A nanobody against the response regulator DivK

The target was the bacterial polar-differentiation response regulator DivK: MAVKILIVEDNELNLDMLSRRLQRKGYEVSSAVDGEKGVIMARDEHPDLILMDLSLPVLDGYGATRQLKSDPKTQSIPIIALTAHAMVGDREKAVAAGCDEYEVKPIDLPRLLEKIERLVKKPAE

The starting binder was a nanobody (VHH) of 115 residues: QLQLVESGGGLVQAGGSMRLSCAASRNIDDFRMGWHRQAPGKQRELVAKIGLIGAAYADSVKGRFTISRDNTKNTVYLQMNSLKVEDTAVYYCAALELGRGNLYWGQGTQVTVSS

The site combined the target's loop residues Gln75, Ser76, Cys99 and Asp100 with a helix bearing Arg91, Val95 and Ala96 and a strand bearing Glu101. Of the nanobody's three recognition loops, CDR1 faced target Asp100, CDR2 lay against the helix and strand, and CDR3 ran past target Ser76. All structures and binding effects described here were predicted by computer, not measured at the bench.

Residues are numbered sequentially along each chain, without an antibody numbering scheme, and belong to the binder unless assigned to the target. Each candidate was made from, and compared with, the parent sequence, meaning the best design up to that point.

The first candidate carried Arg32Asn in CDR1. The arginine had formed a salt bridge with target Asp100 and a hydrogen bond to the backbone of target Gly98, while lying close to the like charge of target Lys69. The candidate came out far ahead in the prediction and became the parent sequence. Asn32 hydrogen-bonded to target Asp100, and Lys49 gained a hydrogen bond to the backbone of target Ala96. The neutral amide probably helped by engaging the carboxylate without repelling the nearby target lysine.

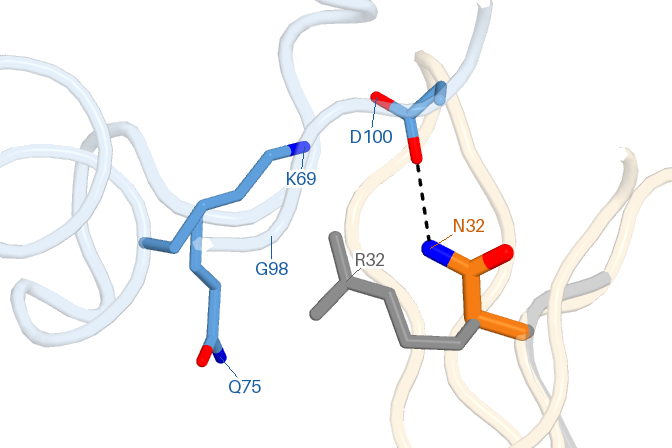
Arg32Asn is shown with the old side chain in gray, the new one in orange, and target Lys69, Gln75, Gly98 and Asp100 in blue. Throughout, dashed lines are the polar contacts of just the one model drawn; the description keeps to bonds found in a majority of the models.

Leu98Phe replaced a CDR3 leucine that rested against target Asp100. This candidate was far inferior by the score. It had no reliable placement on the target, possibly because a rigid ring could not fit where the branched leucine had.

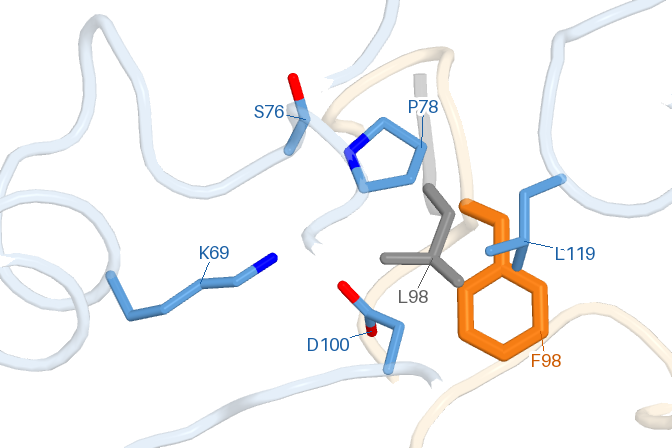
Leu98Phe is shown near target Ser76, Pro78 and Asp100.

Phe31Leu/Ala55Thr/Leu98Phe/Arg100Glu altered all three loops. Phe31 had no consistent partner, Ala55 grazed target Val95, Leu98 lay on target Asp100, and Arg100 brushed target Ser76, Pro123 and Glu125. The prediction put this candidate far behind, with its binding geometry uncertain. Leu98Phe could have accounted for that alone, so the other mutations could not be judged.

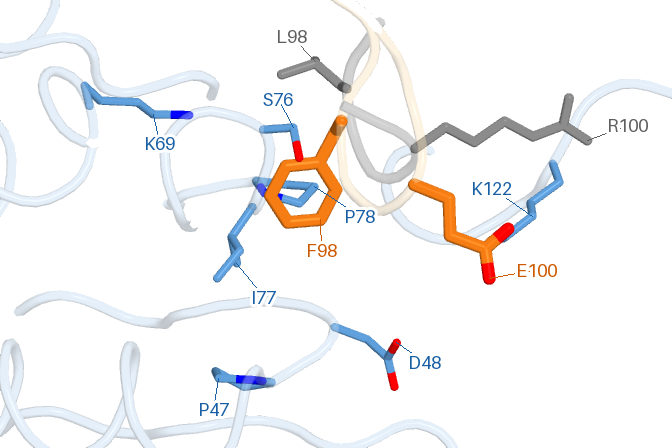
Leu98Phe and Arg100Glu are overlaid on the parent's pose near target Asp48, Lys69, Ser76 and Pro78.

In Asp30Gly/Ala56Val/Leu98Phe/Asn102Arg, the leucine on target Asp100 changed together with Asp30, which skimmed target Lys121, Ala56, which sat against target Ala96, and Asn102, which made no lasting contact. The result was far inferior by the score, and no dependable complex emerged. The accompanying mutations evidently did not compensate for the phenylalanine.

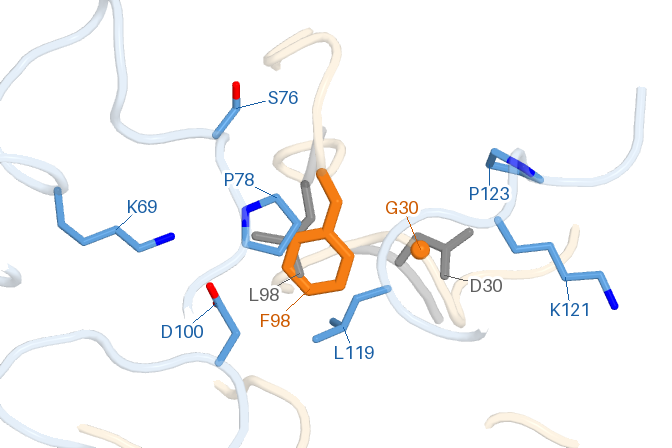
Leu98Phe and Asp30Gly appear with target Ser76, Asp100 and Lys121.

Leu98Asn put a polar side chain of similar size in place of the leucine lying on target Asp100. It came out far behind, without a well-defined pose. Taken with the phenylalanine result, this suggested that the position needed both the shape of leucine and its nonpolar surface.

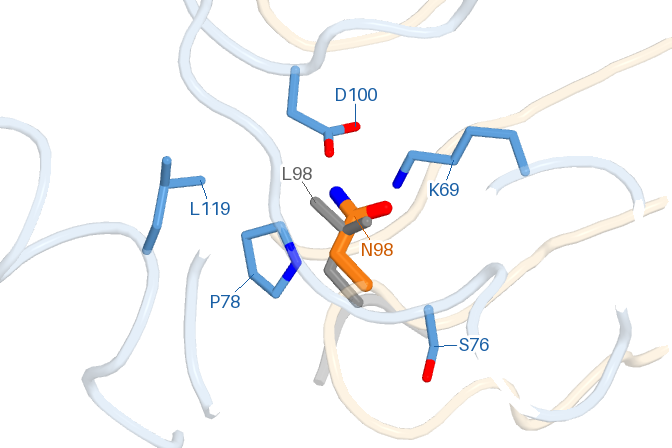
Leu98Asn is superimposed on the parent's pose beside target Lys69, Pro78 and Asp100.

Ile53Ser changed a CDR2 residue that packed against target Val95, Asp100 and Glu101 and hydrogen-bonded through its backbone to target Arg91. By the score it was far inferior, and the binder could not be placed with confidence. Serine could in principle make the same backbone bond, so the likelier cause was the loss of hydrophobic bulk.

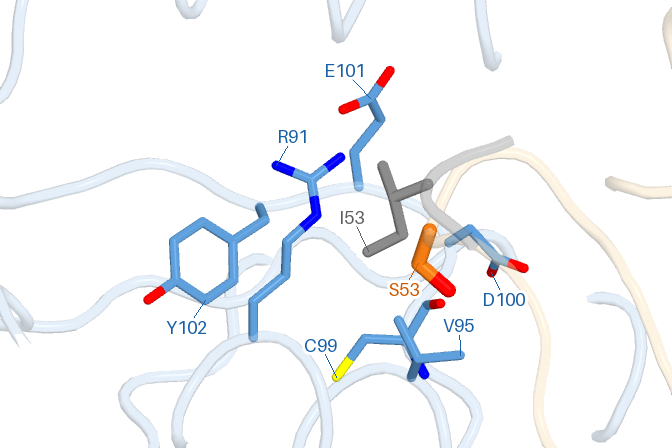
Ile53Ser is overlaid on the parent's pose among target Arg91, Val95, Asp100 and Glu101.

Another candidate carried Asp30Pro/Ile53Val/Glu97Arg/Gly99Ala. Asp30 and Glu97 had only glancing contacts, with target Lys121 and Ser76 respectively, whereas Ile53 spanned the target's helix and strand, and Gly99 hydrogen-bonded to target Ser76, backbone to backbone. The candidate fell far behind in the prediction and had no settled pose. Shortening the isoleucine or constraining the glycine might have been responsible, but neither effect was isolated.

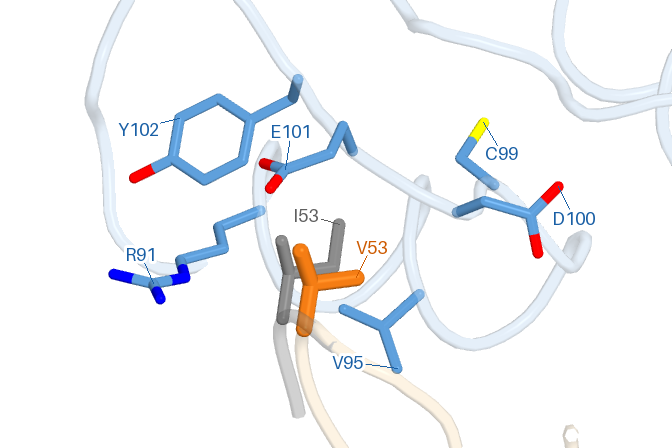
Ile53Val is shown with target Arg91, Val95, Asp100 and Glu101.

Leu96Tyr replaced the CDR3 leucine that leaned on target Gln75 and Ser76. It proved far inferior by the score. No trustworthy arrangement was obtained, perhaps because the longer aromatic side chain crowded the target loop that CDR3 had to approach closely.

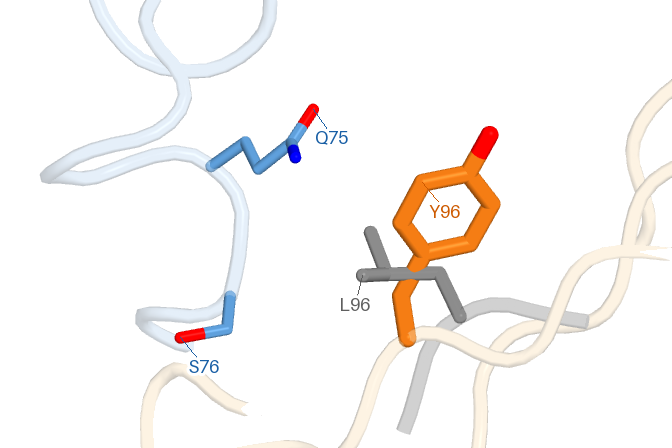
Leu96Tyr is shown beside target Gln75 and Ser76.

Ile53Leu/Ala56Val/Leu98Glu/Gly99Arg changed residues whose partners included target Val95, Ala96, Asp100 and Ser76, respectively. The combination came out far behind, its position on the target unresolved. A glutamate next to target Asp100 would be expected to repel it, although any of the other mutations could have contributed.

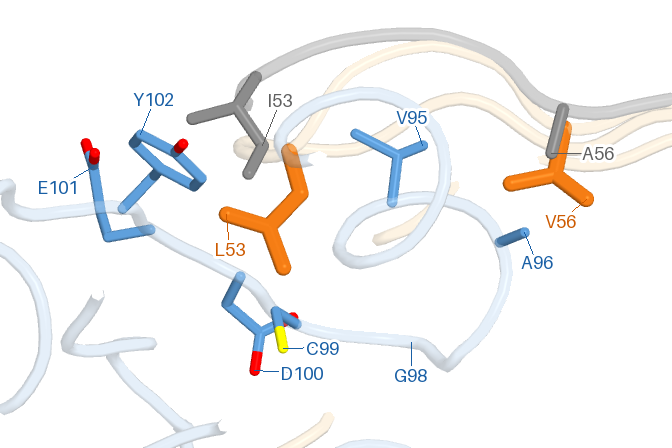
Ile53Leu and Ala56Val are laid over the parent's pose near target Val95, Ala96 and Glu101.

Asn32Tyr/Leu96Lys/Leu98Phe/Gly99Glu replaced the asparagine and leucine that met target Asp100, along with the leucine and glycine that met target Ser76. This candidate was far inferior by the score and gave no convincing complex. Because it included Leu98Phe, it said little about the other mutations.

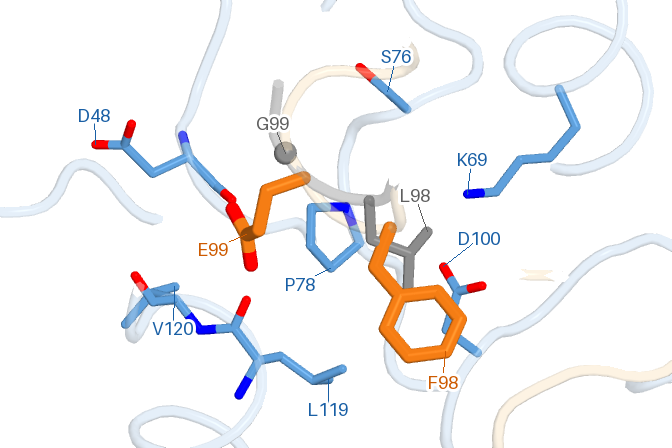
Leu98Phe and Gly99Glu are superimposed on the parent's pose near target Asp48, Ser76 and Asp100.

In Asp30Asn/Ala56Ile/Leu98Met/Leu103Arg, the original Asp30 had lightly touched target Lys121, Ala56 and Leu98 had rested on target Ala96 and Asp100, and Leu103 had no regular partner. The prediction placed the candidate far behind and left its orientation in doubt. Exchanging Leu98 for flexible, unbranched methionine was a plausible cause, but it was not tested alone.

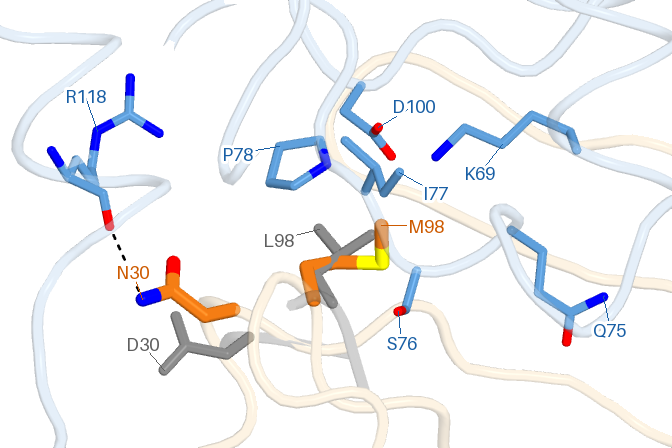
Leu98Met and Asp30Asn appear with target Ser76, Asp100 and Arg118.

Ala56Trp enlarged the CDR2 residue that sat against target Ala96. It was inferior by the score. The tryptophan still lay on that alanine but found no new partner, and the hydrogen bond from Lys49 to the same target residue disappeared. The large ring may have disturbed the local fit while adding little useful packing.

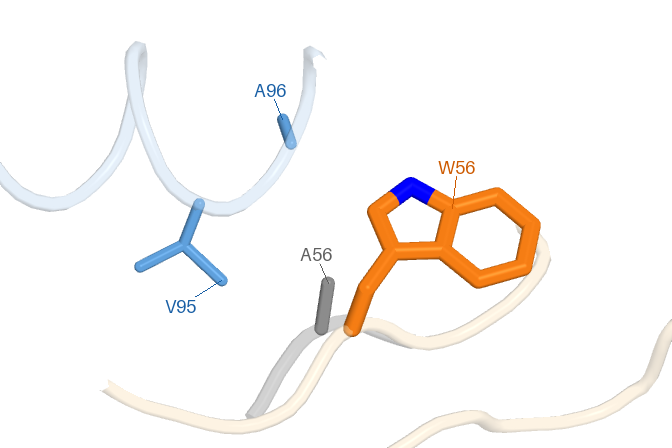
Ala56Trp is shown next to target Val95 and Ala96.

Asp30Asn/Ala55Thr/Ala56Val/Arg100Pro altered the alanine on target Ala96 and several marginal contacts: Asp30 with target Lys121, Ala55 with target Val95, and Arg100 with target Ser76, Pro123 and Glu125. This candidate came out ahead in the prediction and became the parent sequence. Asn30 hydrogen-bonded to the backbone of target Arg118, Val56 packed against target Val95, and Leu98 extended its contact to target Ser76. Thr55 and Pro100 only grazed target Val95 and Ser76, respectively. The Lys49 hydrogen bond was lost here too, so it was apparently dispensable. The new amide bond, the nonpolar contact between valines and a stiffening of CDR3 by proline could each have helped, but none could be credited separately.

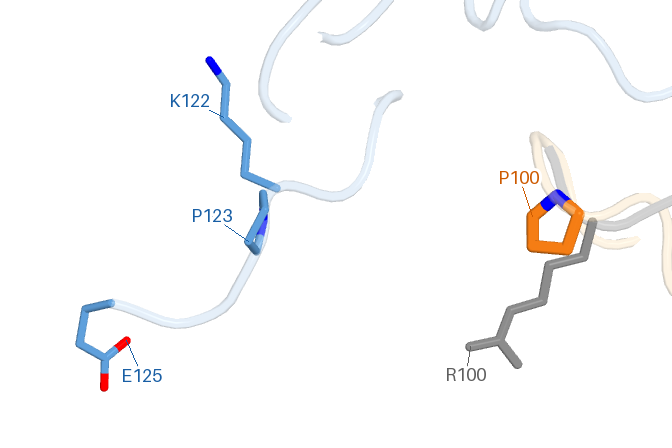
Arg100Pro is shown with target Lys122, Pro123 and Glu125.

Leu98Pro replaced the leucine that now lay against both target Ser76 and Asp100. It was far inferior by the score, with no credible pose. Proline would be expected both to reduce that packing and to restrict the backbone next to Gly99.

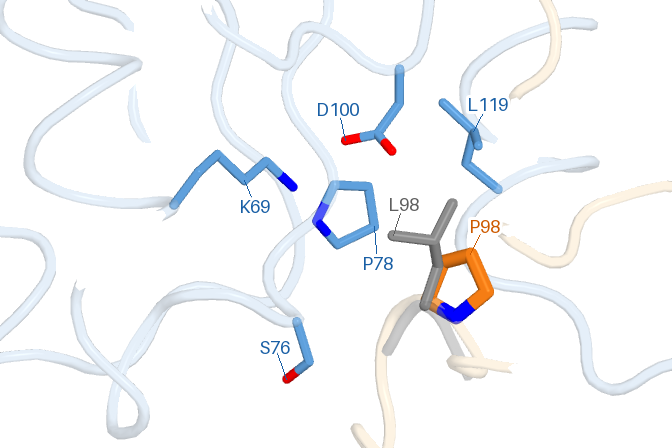
Leu98Pro appears near target Ser76, Pro78 and Asp100.

Gly54Leu added a side chain where CDR2 had just brushed target Val95. The candidate came out far behind and could not be positioned reliably. So slight a contact did not explain the result, though the loop may have needed the small size or backbone freedom of glycine to present Ile53.

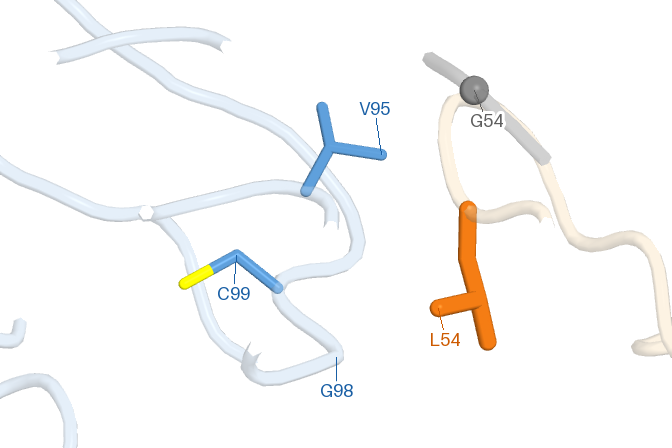
Gly54Leu is shown with target Val95, Gly98 and Cys99.

Thr55Ala restored the starting residue at a position where threonine had skimmed target Val95. It was superior by the score and was carried forward as the parent sequence. Ala55 touched that valine just as lightly, but Ile53 regained the packing against target Cys99 seen in the starting design. The smaller residue probably let CDR2 settle more closely, and the earlier combined gain seemed to have come despite the threonine.

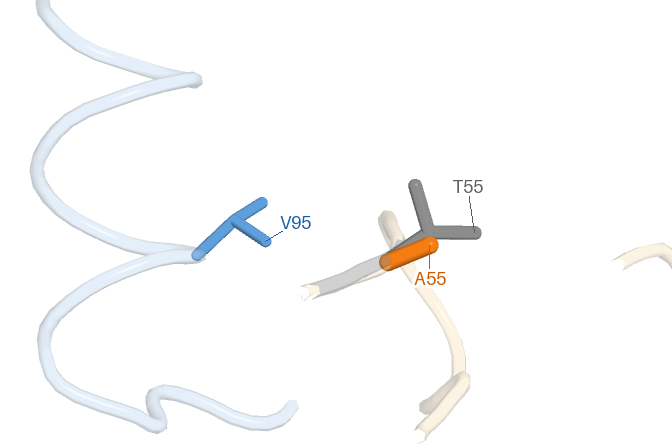
Thr55Ala is shown beside target Val95.

Gly99His replaced the CDR3 glycine whose backbone hydrogen-bonded to target Ser76. It came out far behind in the prediction. The histidine hydrogen-bonded to target Asp48 and packed against target Asp48 and Val120, while Leu96 regained contact with target Ser76. However, the backbone bonds to that serine were gone, as were its contact with Leu98 and the bond from Asn30 to target Arg118. The side chain appeared to have shifted the binder, making new contacts at the expense of more valuable ones.

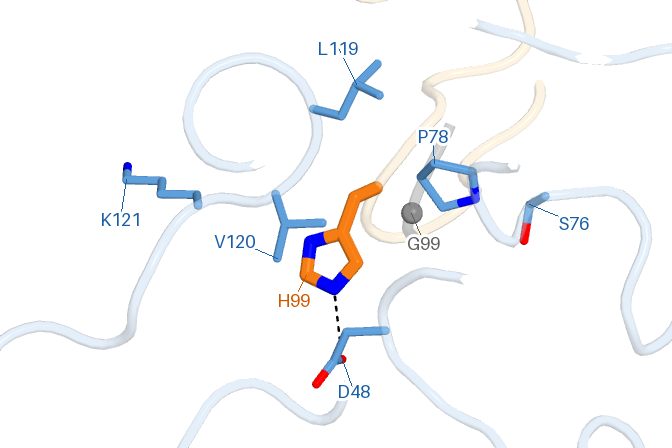
Gly99His is shown among target Asp48, Ser76 and Val120.

The best design overall differed from the start by Asp30Asn/Arg32Asn/Ala56Val/Arg100Pro. It was far superior to the start by the score, and its interface was predicted with confidence. Its sequence was: QLQLVESGGGLVQAGGSMRLSCAASRNIDNFNMGWHRQAPGKQRELVAKIGLIGAVYADSVKGRFTISRDNTKNTVYLQMNSLKVEDTAVYYCAALELGPGNLYWGQGTQVTVSS

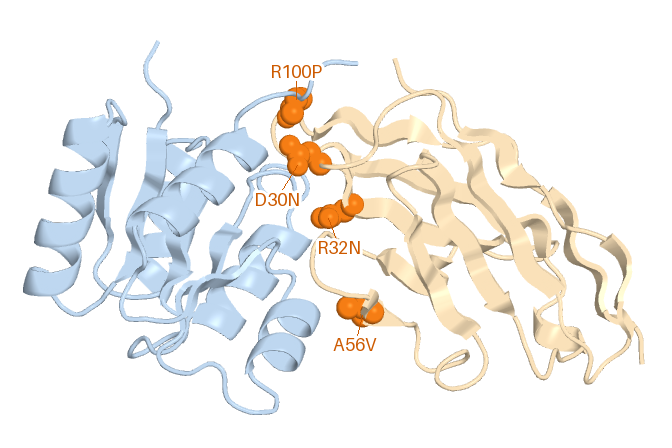
The whole final complex is shown with the target in pale blue, the binder in pale orange, and the side chains that differ from the start as orange spheres.

Against this target, the predictions favored neutral amides in CDR1. The clearest case was Asn32, which bonded to target Asp100 without bringing a positive charge near target Lys69. Asn30 reached the backbone of target Arg118, although its benefit, like that of Val56 and Pro100, was seen only in combination. In CDR2 they favored a branched, hydrophobic Ile53 across target Val95 and Cys99 to Glu101, followed by small residues, Gly54 and Ala55, and a modest nonpolar side chain at position 56. In CDR3 they favored Leu96 against target Gln75, Leu98 against target Ser76 and Asp100, and Gly99 for backbone pairing with target Ser76.

The changes to avoid, by the same predictions, were arginine at binder position 32, a small polar residue at 53, added bulk at 54, 55 or 99, large aromatic rings at 56 or 96, and replacement of Leu98, where aromatic, polar and proline substitutions each came out far behind.